The target is a protein tyrosine phosphatase from Acinetobacter sp. ANC 4558.

Target sequence: MLNDLRIALLLMSLSIFNIACADVHVERPIEWGTLIHKTNNFYRVSSSVYRSKQPSKEFIPLLKQHNIDIILNLRVSNKDKILFKDLPFQLKHVPIRTYAMSKENLLDVMKVIQDAHQQNKNVLIHCYHGSDRTGATIAMYRIIFENWSTENALHEMKTGGYGFHPIWSNLEKLFSPKNIKWIQQELSNPST

Starting minibinder sequence: DDDDDDDDDDDIFEDLFLRAYEDRDDSSGSREDIVEIFRRRAAEHGVDDDAIAALLKALLRNLR

Predicted structure:
């Protein structure tokens, strides 16, 4: 009798725990990137901006299906030139080391997005994982072109399911008001 | 069209650092543990000594 009561209490506590754990999940904000293909870390960020990990040959049909015009590679590696040879993608390359990503890197990628917007072209932005360099780029895009708060943009970057690695604390430091203002000013100025 | 040169090495470096960070002993973890694990793994992959030094300098600055 006492052993049966202890077993019943244990089973009830396990059931209560399992129900609570199974019911806990947070709804993704509707304005966050919309998942298209999980294995490629492929999301639609906005009407014209997409993000992914490094594309493969098997990914190309999906890029065409979404009318990607421009592929912006953030890796130091430029294997995109071979991968997309003879395909109708405009290739852009801004080589970035994650640990040394700079405000100048962010300005360069914002200029690519700005030019694409002016031409009504769809842009895929990728690095190796599609998580960290890509995440910082998309966070700045949200601030500059979609008027998001820094808090909300960084929240999406870190928790949006894109695989952000917390060790890259240098990336969050790029989002000072001074840096954001500088990027906004530089985007308004013609190159000399 | 087979171009498997060393252009992947930079992402390999960052992955080595991520793995060292994830392998650290949190109960006794320190910056020296991460640095030594990373340096050992980078050397095992034939990373140039000057590249190792520059990367470590940048990483330690970012870990402050």
């Amino acid at each position: 009798m006492l052993n049966d009561l202890r077993i019943a209490l244990l089973l009830m506590s396990l059931s209560i725990f399992n129900i609570a754990c199974a019911d806990v999940h947070v709804e993704r904000p509707i304005e966050w990137g919309t998942l298209i293909h999980k294995t490629n870390n492929f999301y639609r960020v906005s009407s014209s901006v997409y993000r992914s990990k490094q594309p493969s040959k098997e990914f190309i049909p999906l890029l065409k299906q979404h009318n990607i015009d421009i592929i912006l590679n953030l890796r130091v590696s430029n294997k995109d030139k071979i991968l997309f040879k003879d395909l109708p993608f405009q290739l852009k390359h801004v080589p970035i080391r994650t640990y040394a990503m700079s405000k100048e890197n962010l300005l360069d990628v914002m200029k690519v997005i700005q030019d694409a917007h002016q031409q009504n072209k769809n842009v895929l932005i990728h690095c190796y994982h599609g998580s960290d360099r890509t995440g910082a780029t998309i966070a700045m895009y949200r601030i500059i072109f979609e008027n998001w708060s820094t808090e909300n943009a960084l929240h999406e970057m870190k928790t949006g399911g894109y695989g952000f690695h917390p060790i890259w604390s240098n990336l969050e430091k790029l989002f000072s008001p001074k840096n954001i203002k500088w990027i906004q000013q530089e985007l308004s100025n013609p190159s000399t | 069209d087979d171009d498997d040169d060393d252009d992947d090495d930079d992402d390999i470096f960052e992955d080595l650092f991520l793995r060292a960070y994830e392998d650290r002993d949190d109960s006794s973890g320190s910056r020296e543990d991460i640095v030594e694990i990373f340096r050992r793994r980078a050397a095992e992959h034939g990373v140039d000594d000057d590249a190792i030094a520059a990367l470590l300098k940048a990483l330690l600055r970012n870990l402050r």

All structures and binding effects described here are computed predictions, not measurements.

What is the expected effect of the binder change D4→S on binding?

Prediction: Little or none, so the starting design remains the baseline. Binder D4 sits in a loop and only grazes target K79, and serine makes no lasting contact. There seems to be little here to lose.

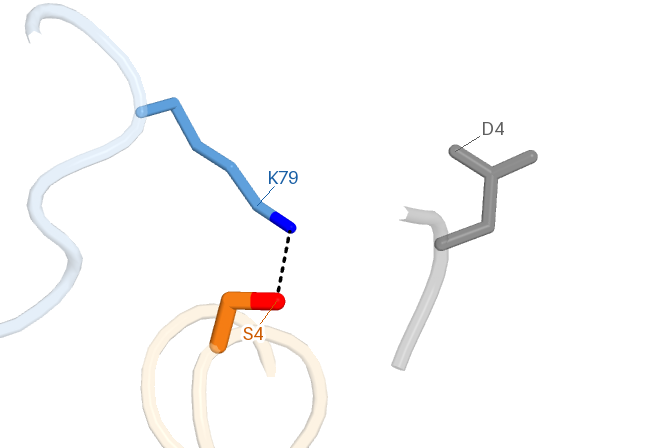
D4→S beside target K79, with the old binder laid onto the new pose (old side chain gray, new one orange, target residues blue). In every panel, a dashed line is a polar contact in that particular model; the text follows the consensus of the predictions, so the two can differ.

If we introduce D7→P/E22→R, should we expect the binder to improve?

Prediction: No, expect no meaningful change, and the baseline stays. Both positions are in helix 1. Proline gives up the packing of binder D7 against target S77, while position 22 has no stable contact before or after. Binder D8 also loses its salt bridges to target R75 and K79, at no apparent net cost.

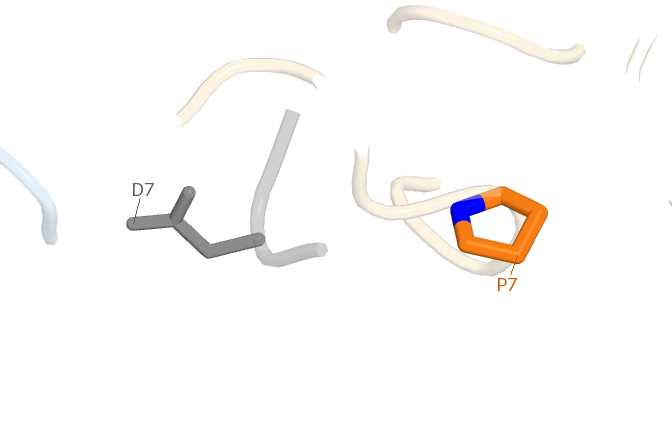
D7→P, with the old binder laid onto the new pose and no target residue near enough to draw.

Following F13→Y/N62→L, how does the binder compare with the baseline?

Prediction: It is expected to bind better, and both changes enter the baseline. Position 13, in helix 1, makes no steady contact either way. In helix 3, binder N62 hydrogen-bonds to the backbone of target Y99. Leucine gives up that bond but adds packing against target W168, keeping the contact with target N170 and its own backbone hydrogen bond to target S169.

Elsewhere, binder F17 moves from target I167 to Y99, binder Y21 gains target P166, and binder D15 and L59 lose their links to target H129 and W168, respectively. A nonpolar leucine plausibly suits the tryptophan ring, but neither change is tested alone, so they share the credit.

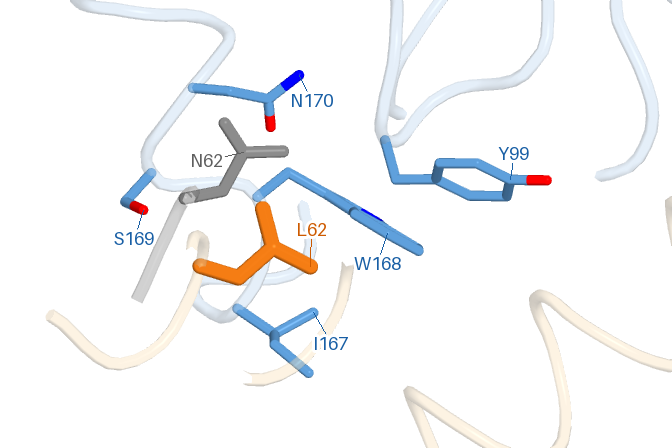
N62→L among target Y99, I167, W168, S169 and N170.

Is the Y21→E/L59→N variant a gain or a loss for binding?

Prediction: Seemingly a large loss, and it is discarded. In the baseline, binder Y21 in helix 1 rests against target P166 and I167, and binder L59 in helix 3 just brushes that isoleucine. The variant cannot be placed reliably on the target, so its contacts are unknown. Polar replacements may suit this nonpolar patch poorly.

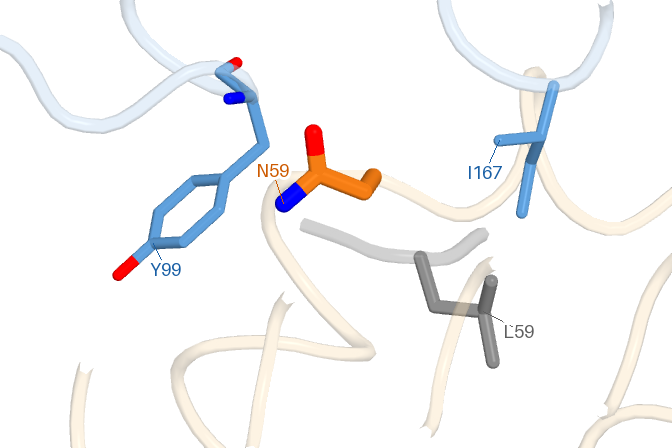
L59→N near target Y99 and I167, with the variant laid onto the earlier design's pose.

Is D10→L a neutral change as far as binding goes?

Prediction: No, it is computed to be detrimental and is dropped. Binder D10, in helix 1, lies against target V76 and R97 and forms a salt bridge with the arginine. Leucine still touches R97 but cannot pair with its charge, which may explain the decline. Binder F17 also loses its packing against target Y99 and W168.

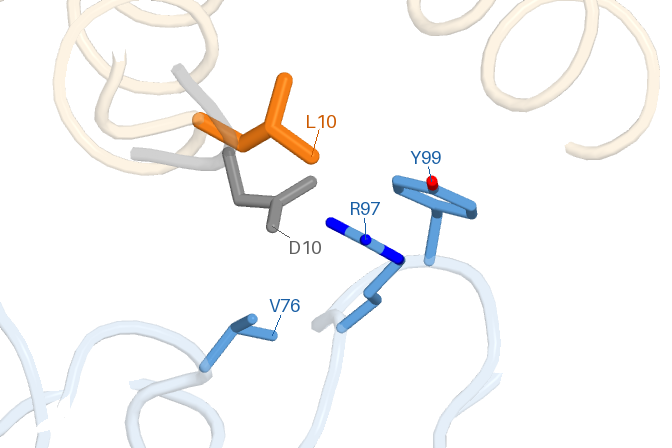
D10→L with target V76, R97 and Y99.

Good or bad for binding: E14→N?

Prediction: Neither, so the baseline keeps E14. From helix 1, this glutamate hydrogen-bonds to the backbone and side chain of target T98, packs against target T98, Y99 and W168, and pairs with target R133. The shorter, uncharged asparagine retains only a hydrogen bond to T98 and the W168 packing. A well-connected residue is not necessarily indispensable.

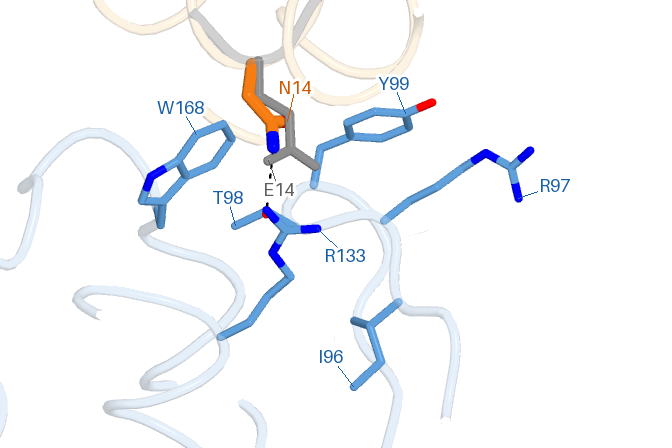
E14→N among target R97, T98, Y99, R133 and W168.

What effect should E14→S have on binding?

Prediction: No appreciable effect is expected, and the baseline stands. Serine holds on to the backbone of target T98 and touches target W168, but lacks glutamate's salt bridge to target R133. The pose shifts, and binder D10 trades its packing against target V76 and R97 for R75 and S77, gaining a salt bridge to R75. This rearrangement may offset what is lost.

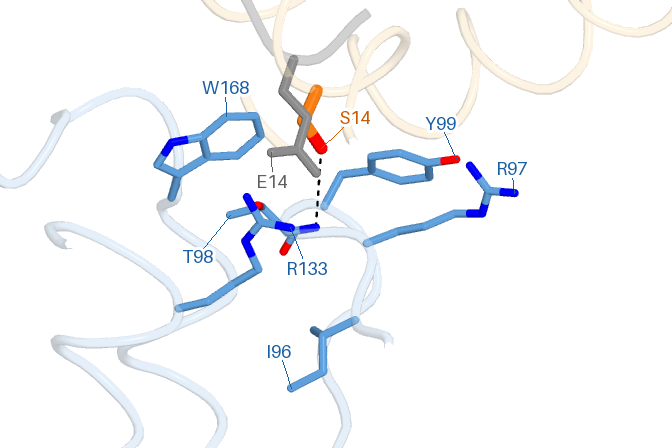
E14→S among target R97, T98, Y99, R133 and W168.

Should we expect D8→N/L62→K to improve the binder?

Prediction: No, expect a steep decline, and neither change is kept. In helix 1, asparagine loses the salt bridge from binder D8 to target K79. Lysine at binder position 62 touches target Y99 in place of leucine's contacts with target W168, S169 and N170, and the pose shifts. Both removing a charge pair and bringing a charge to a largely nonpolar site could hurt, but this variant cannot separate the two.

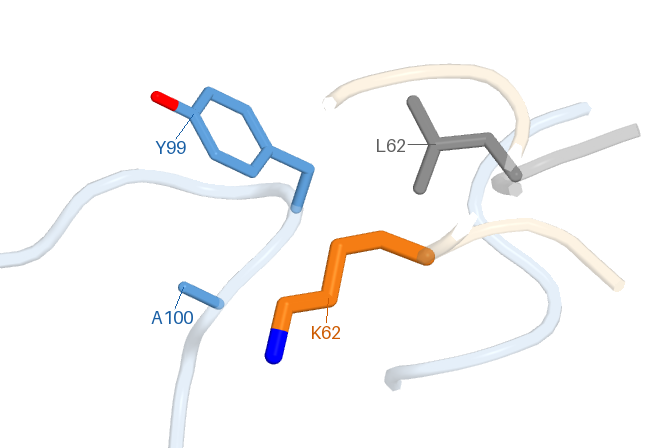
L62→K near target Y99 and A100, with the old binder laid onto the new pose.

With L55→I, how does the binder compare with the baseline?

Prediction: Its modelled binding is far worse, so L55 stays. This helix 3 leucine lies against target Y99, whereas isoleucine finds no steady partner. The binder shifts, its F17 leaves target Y99, and its E14 loses the salt bridge to target R133. The two side chains are equal in size and both nonpolar, so isoleucine's branch near the backbone is a likely cause.

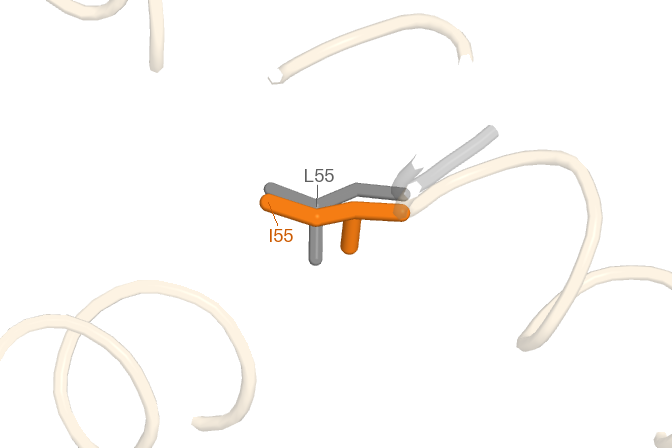
L55→I, with the old binder laid onto the new pose and no target residue within drawing range.

Is F17→V a gain or a loss for binding?

Prediction: Seemingly a loss, and the baseline is unchanged. Binder F17 reaches from helix 1 to the rings of target Y99 and W168. Valine only skims target I167 and W168, and is probably too short to fill the same space.

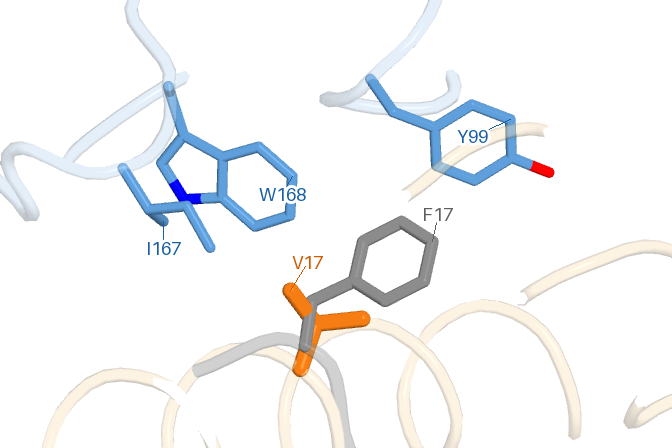
F17→V with target Y99, I167 and W168.

Is L59→W neutral for binding?

Prediction: No, it is expected to be harmful and is set aside. Binder L59 has only a glancing contact with target I167, while tryptophan packs against target Y99 and W168. However, binder D10 loses its packing against target V76 and R97, and binder E14 its bond to the backbone of target T98. The bulky ring may win local contacts at the expense of how helix 1 sits.

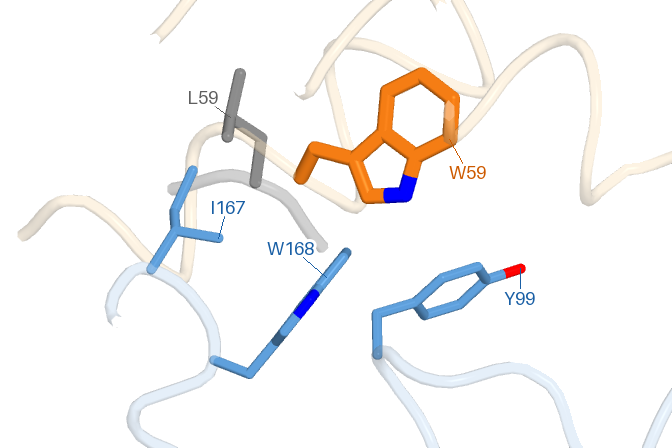
L59→W with target Y99, I167 and W168.

Good or bad for binding: D8→Q?

Prediction: Bad, so the binder keeps D8. Its salt bridge to target K79 disappears, and glutamine makes no lasting contact instead. Binder D7 and E14 also lose their links to target S77 and R133, respectively. Both variants that put a neutral amide here decline, which suggests that the negative charge matters. The bridge alone cannot explain this, since D7→P/E22→R and E14→S lose it without a penalty.

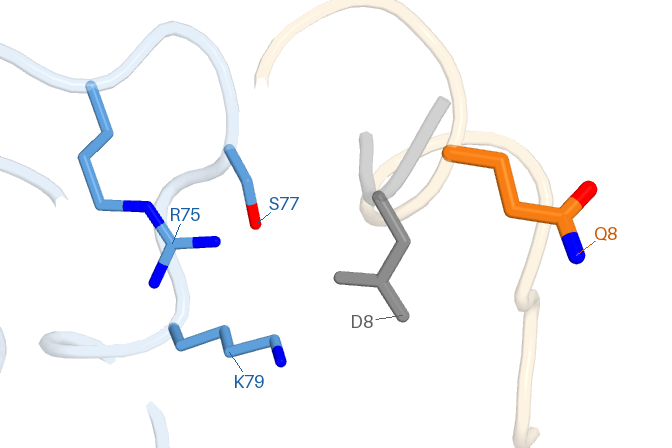
D8→Q beside target R75, S77 and K79.

What is D1→R expected to do to binding?

Prediction: Essentially nothing, and it is not adopted. Neither aspartate nor arginine engages the target steadily from the tip of the binder's opening loop, which may be why even a charge reversal is tolerated.

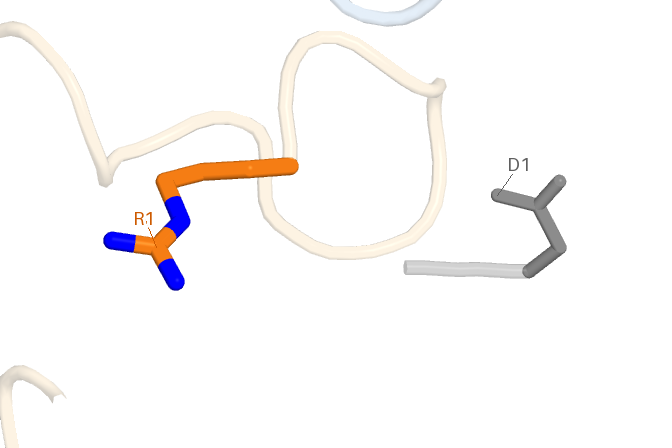
D1→R, with the old binder laid onto the new pose and no target residue close enough to show.

If we introduce L62→F, should binding improve?

Prediction: No, expect a large decline, and leucine stays. Phenylalanine keeps the packing against target W168 and N170 and adds I167, but loses the backbone hydrogen bond to target S169. Binder F17 and A58 come away from target Y99, and binder Y21 from target P166. The ring may be too large to let the surrounding residues settle, so being nonpolar is apparently not enough here.

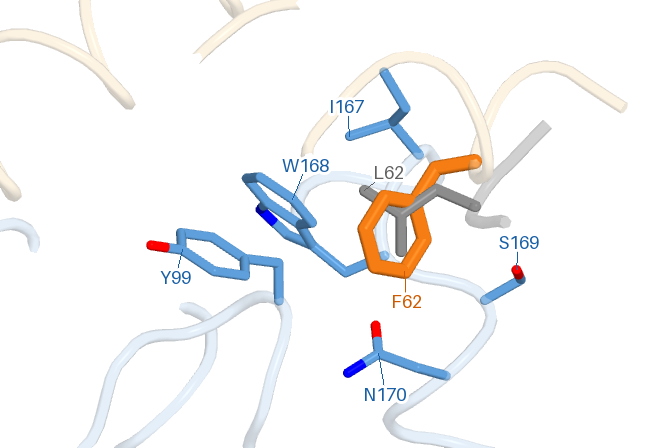
L62→F among target Y99, I167, W168, S169 and N170.

Following F17→M, how does binding compare with the baseline?

Prediction: It is computed to be better, and M17 joins Y13 and L62 in the baseline. Methionine packs against target Y99 and W168 just as phenylalanine does, so the contacts do not explain the gain. Its flexible chain may fit the two rings more comfortably while providing the reach that valine lacks.

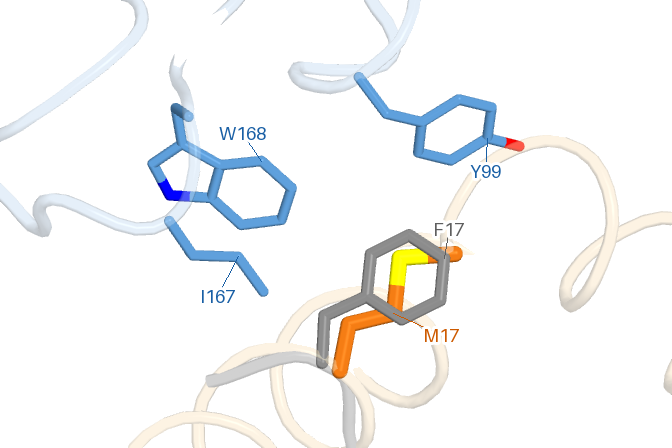
F17→M with target Y99, I167 and W168.

Is the S27→Q variant a gain or a loss?

Prediction: Seemingly a wash, and it is not carried forward. This binder loop position has no stable contact with the target as either serine or glutamine. Binder D10 loses its packing against target R97, without evident consequence.

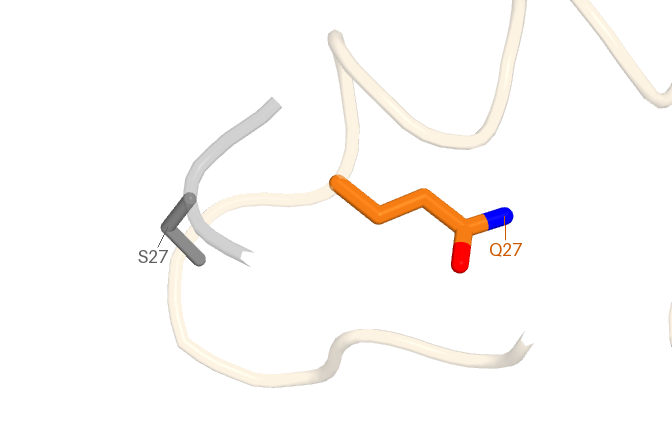
S27→Q, with the old binder laid onto the new pose and no target residue near enough to draw.

Is L18→I a neutral change for binding?

Prediction: No, it is expected to be beneficial, and it enters the baseline. In helix 1, binder L18 rests against target H165, and isoleucine keeps that contact while adding target W168. Its different branching may fit this surface more closely. Binder D15 also regains a hydrogen bond to target H129, though that bond appears in several poorer variants too.

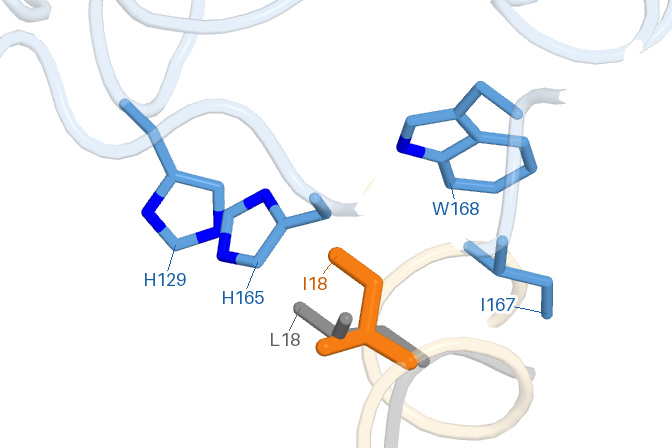
L18→I among target H129, H165, I167 and W168.

Good or bad for binding: Y21→I?

Prediction: Very bad, so the binder retains Y21. Tyrosine covers target P166 and I167, whereas isoleucine reaches only I167. Binder D8 also exchanges its salt bridge to target K79 for contacts with target S77. Aromatic rings often stack well against proline, and losing that arrangement would fit the steep decline of both variants that replace Y21.

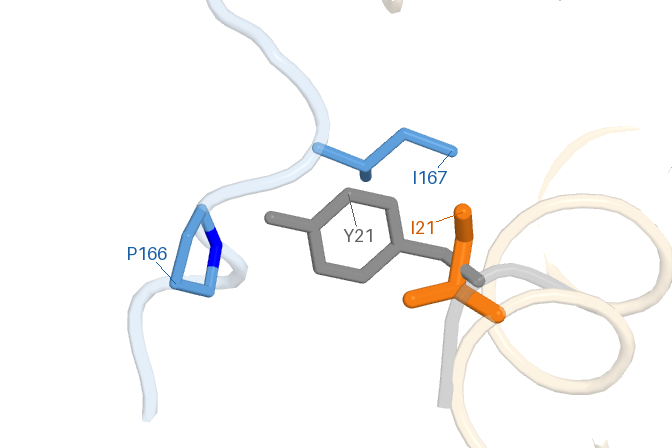
Y21→I beside target P166 and I167.

The best design overall carries F13→Y/F17→M/L18→I/N62→L. It is predicted to bind far better than the starting design, and its interface is modelled with confidence.

Final sequence: DDDDDDDDDDDIYEDLMIRAYEDRDDSSGSREDIVEIFRRRAAEHGVDDDAIAALLKALLRLLR

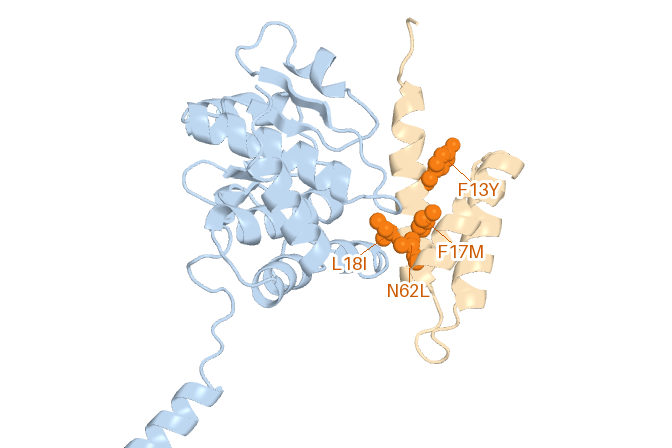
The whole final complex, with the target pale blue, the binder pale orange and the side chains that differ from the start as orange spheres.

For this target, the predictions favor closely fitted, largely nonpolar side chains around its Y99 and its stretch from H165 to N170. On binder helix 1, that means a long, flexible methionine at 17, isoleucine at 18 and tyrosine's ring at 21. On helix 3, it means leucine at 55 and 62, although the benefit of L62 is seen only together with Y13. Shape appears to matter as much as nonpolar character, since replacing leucine with isoleucine helps at 18 and hurts badly at 55.

The predictions also favor acidic side chains facing the target's basic residues: binder D8 toward target R75 and K79, and binder D10 toward target R97. Binder D11 pairs with target R75 and R133, but its importance is untested. Binder position 14 accepts smaller polar residues despite its rich contacts, and loop positions 1, 4 and 27 tolerate the changes tried.

The binder changes to avoid, by these predictions, are removing the charge at 8 or 10, shortening 17 to valine, giving up the ring at 21, putting isoleucine at 55, and introducing bulky aromatics at 59 or 62. Asparagine at 59 and lysine at 62 are also suspect, though each is seen only alongside another change.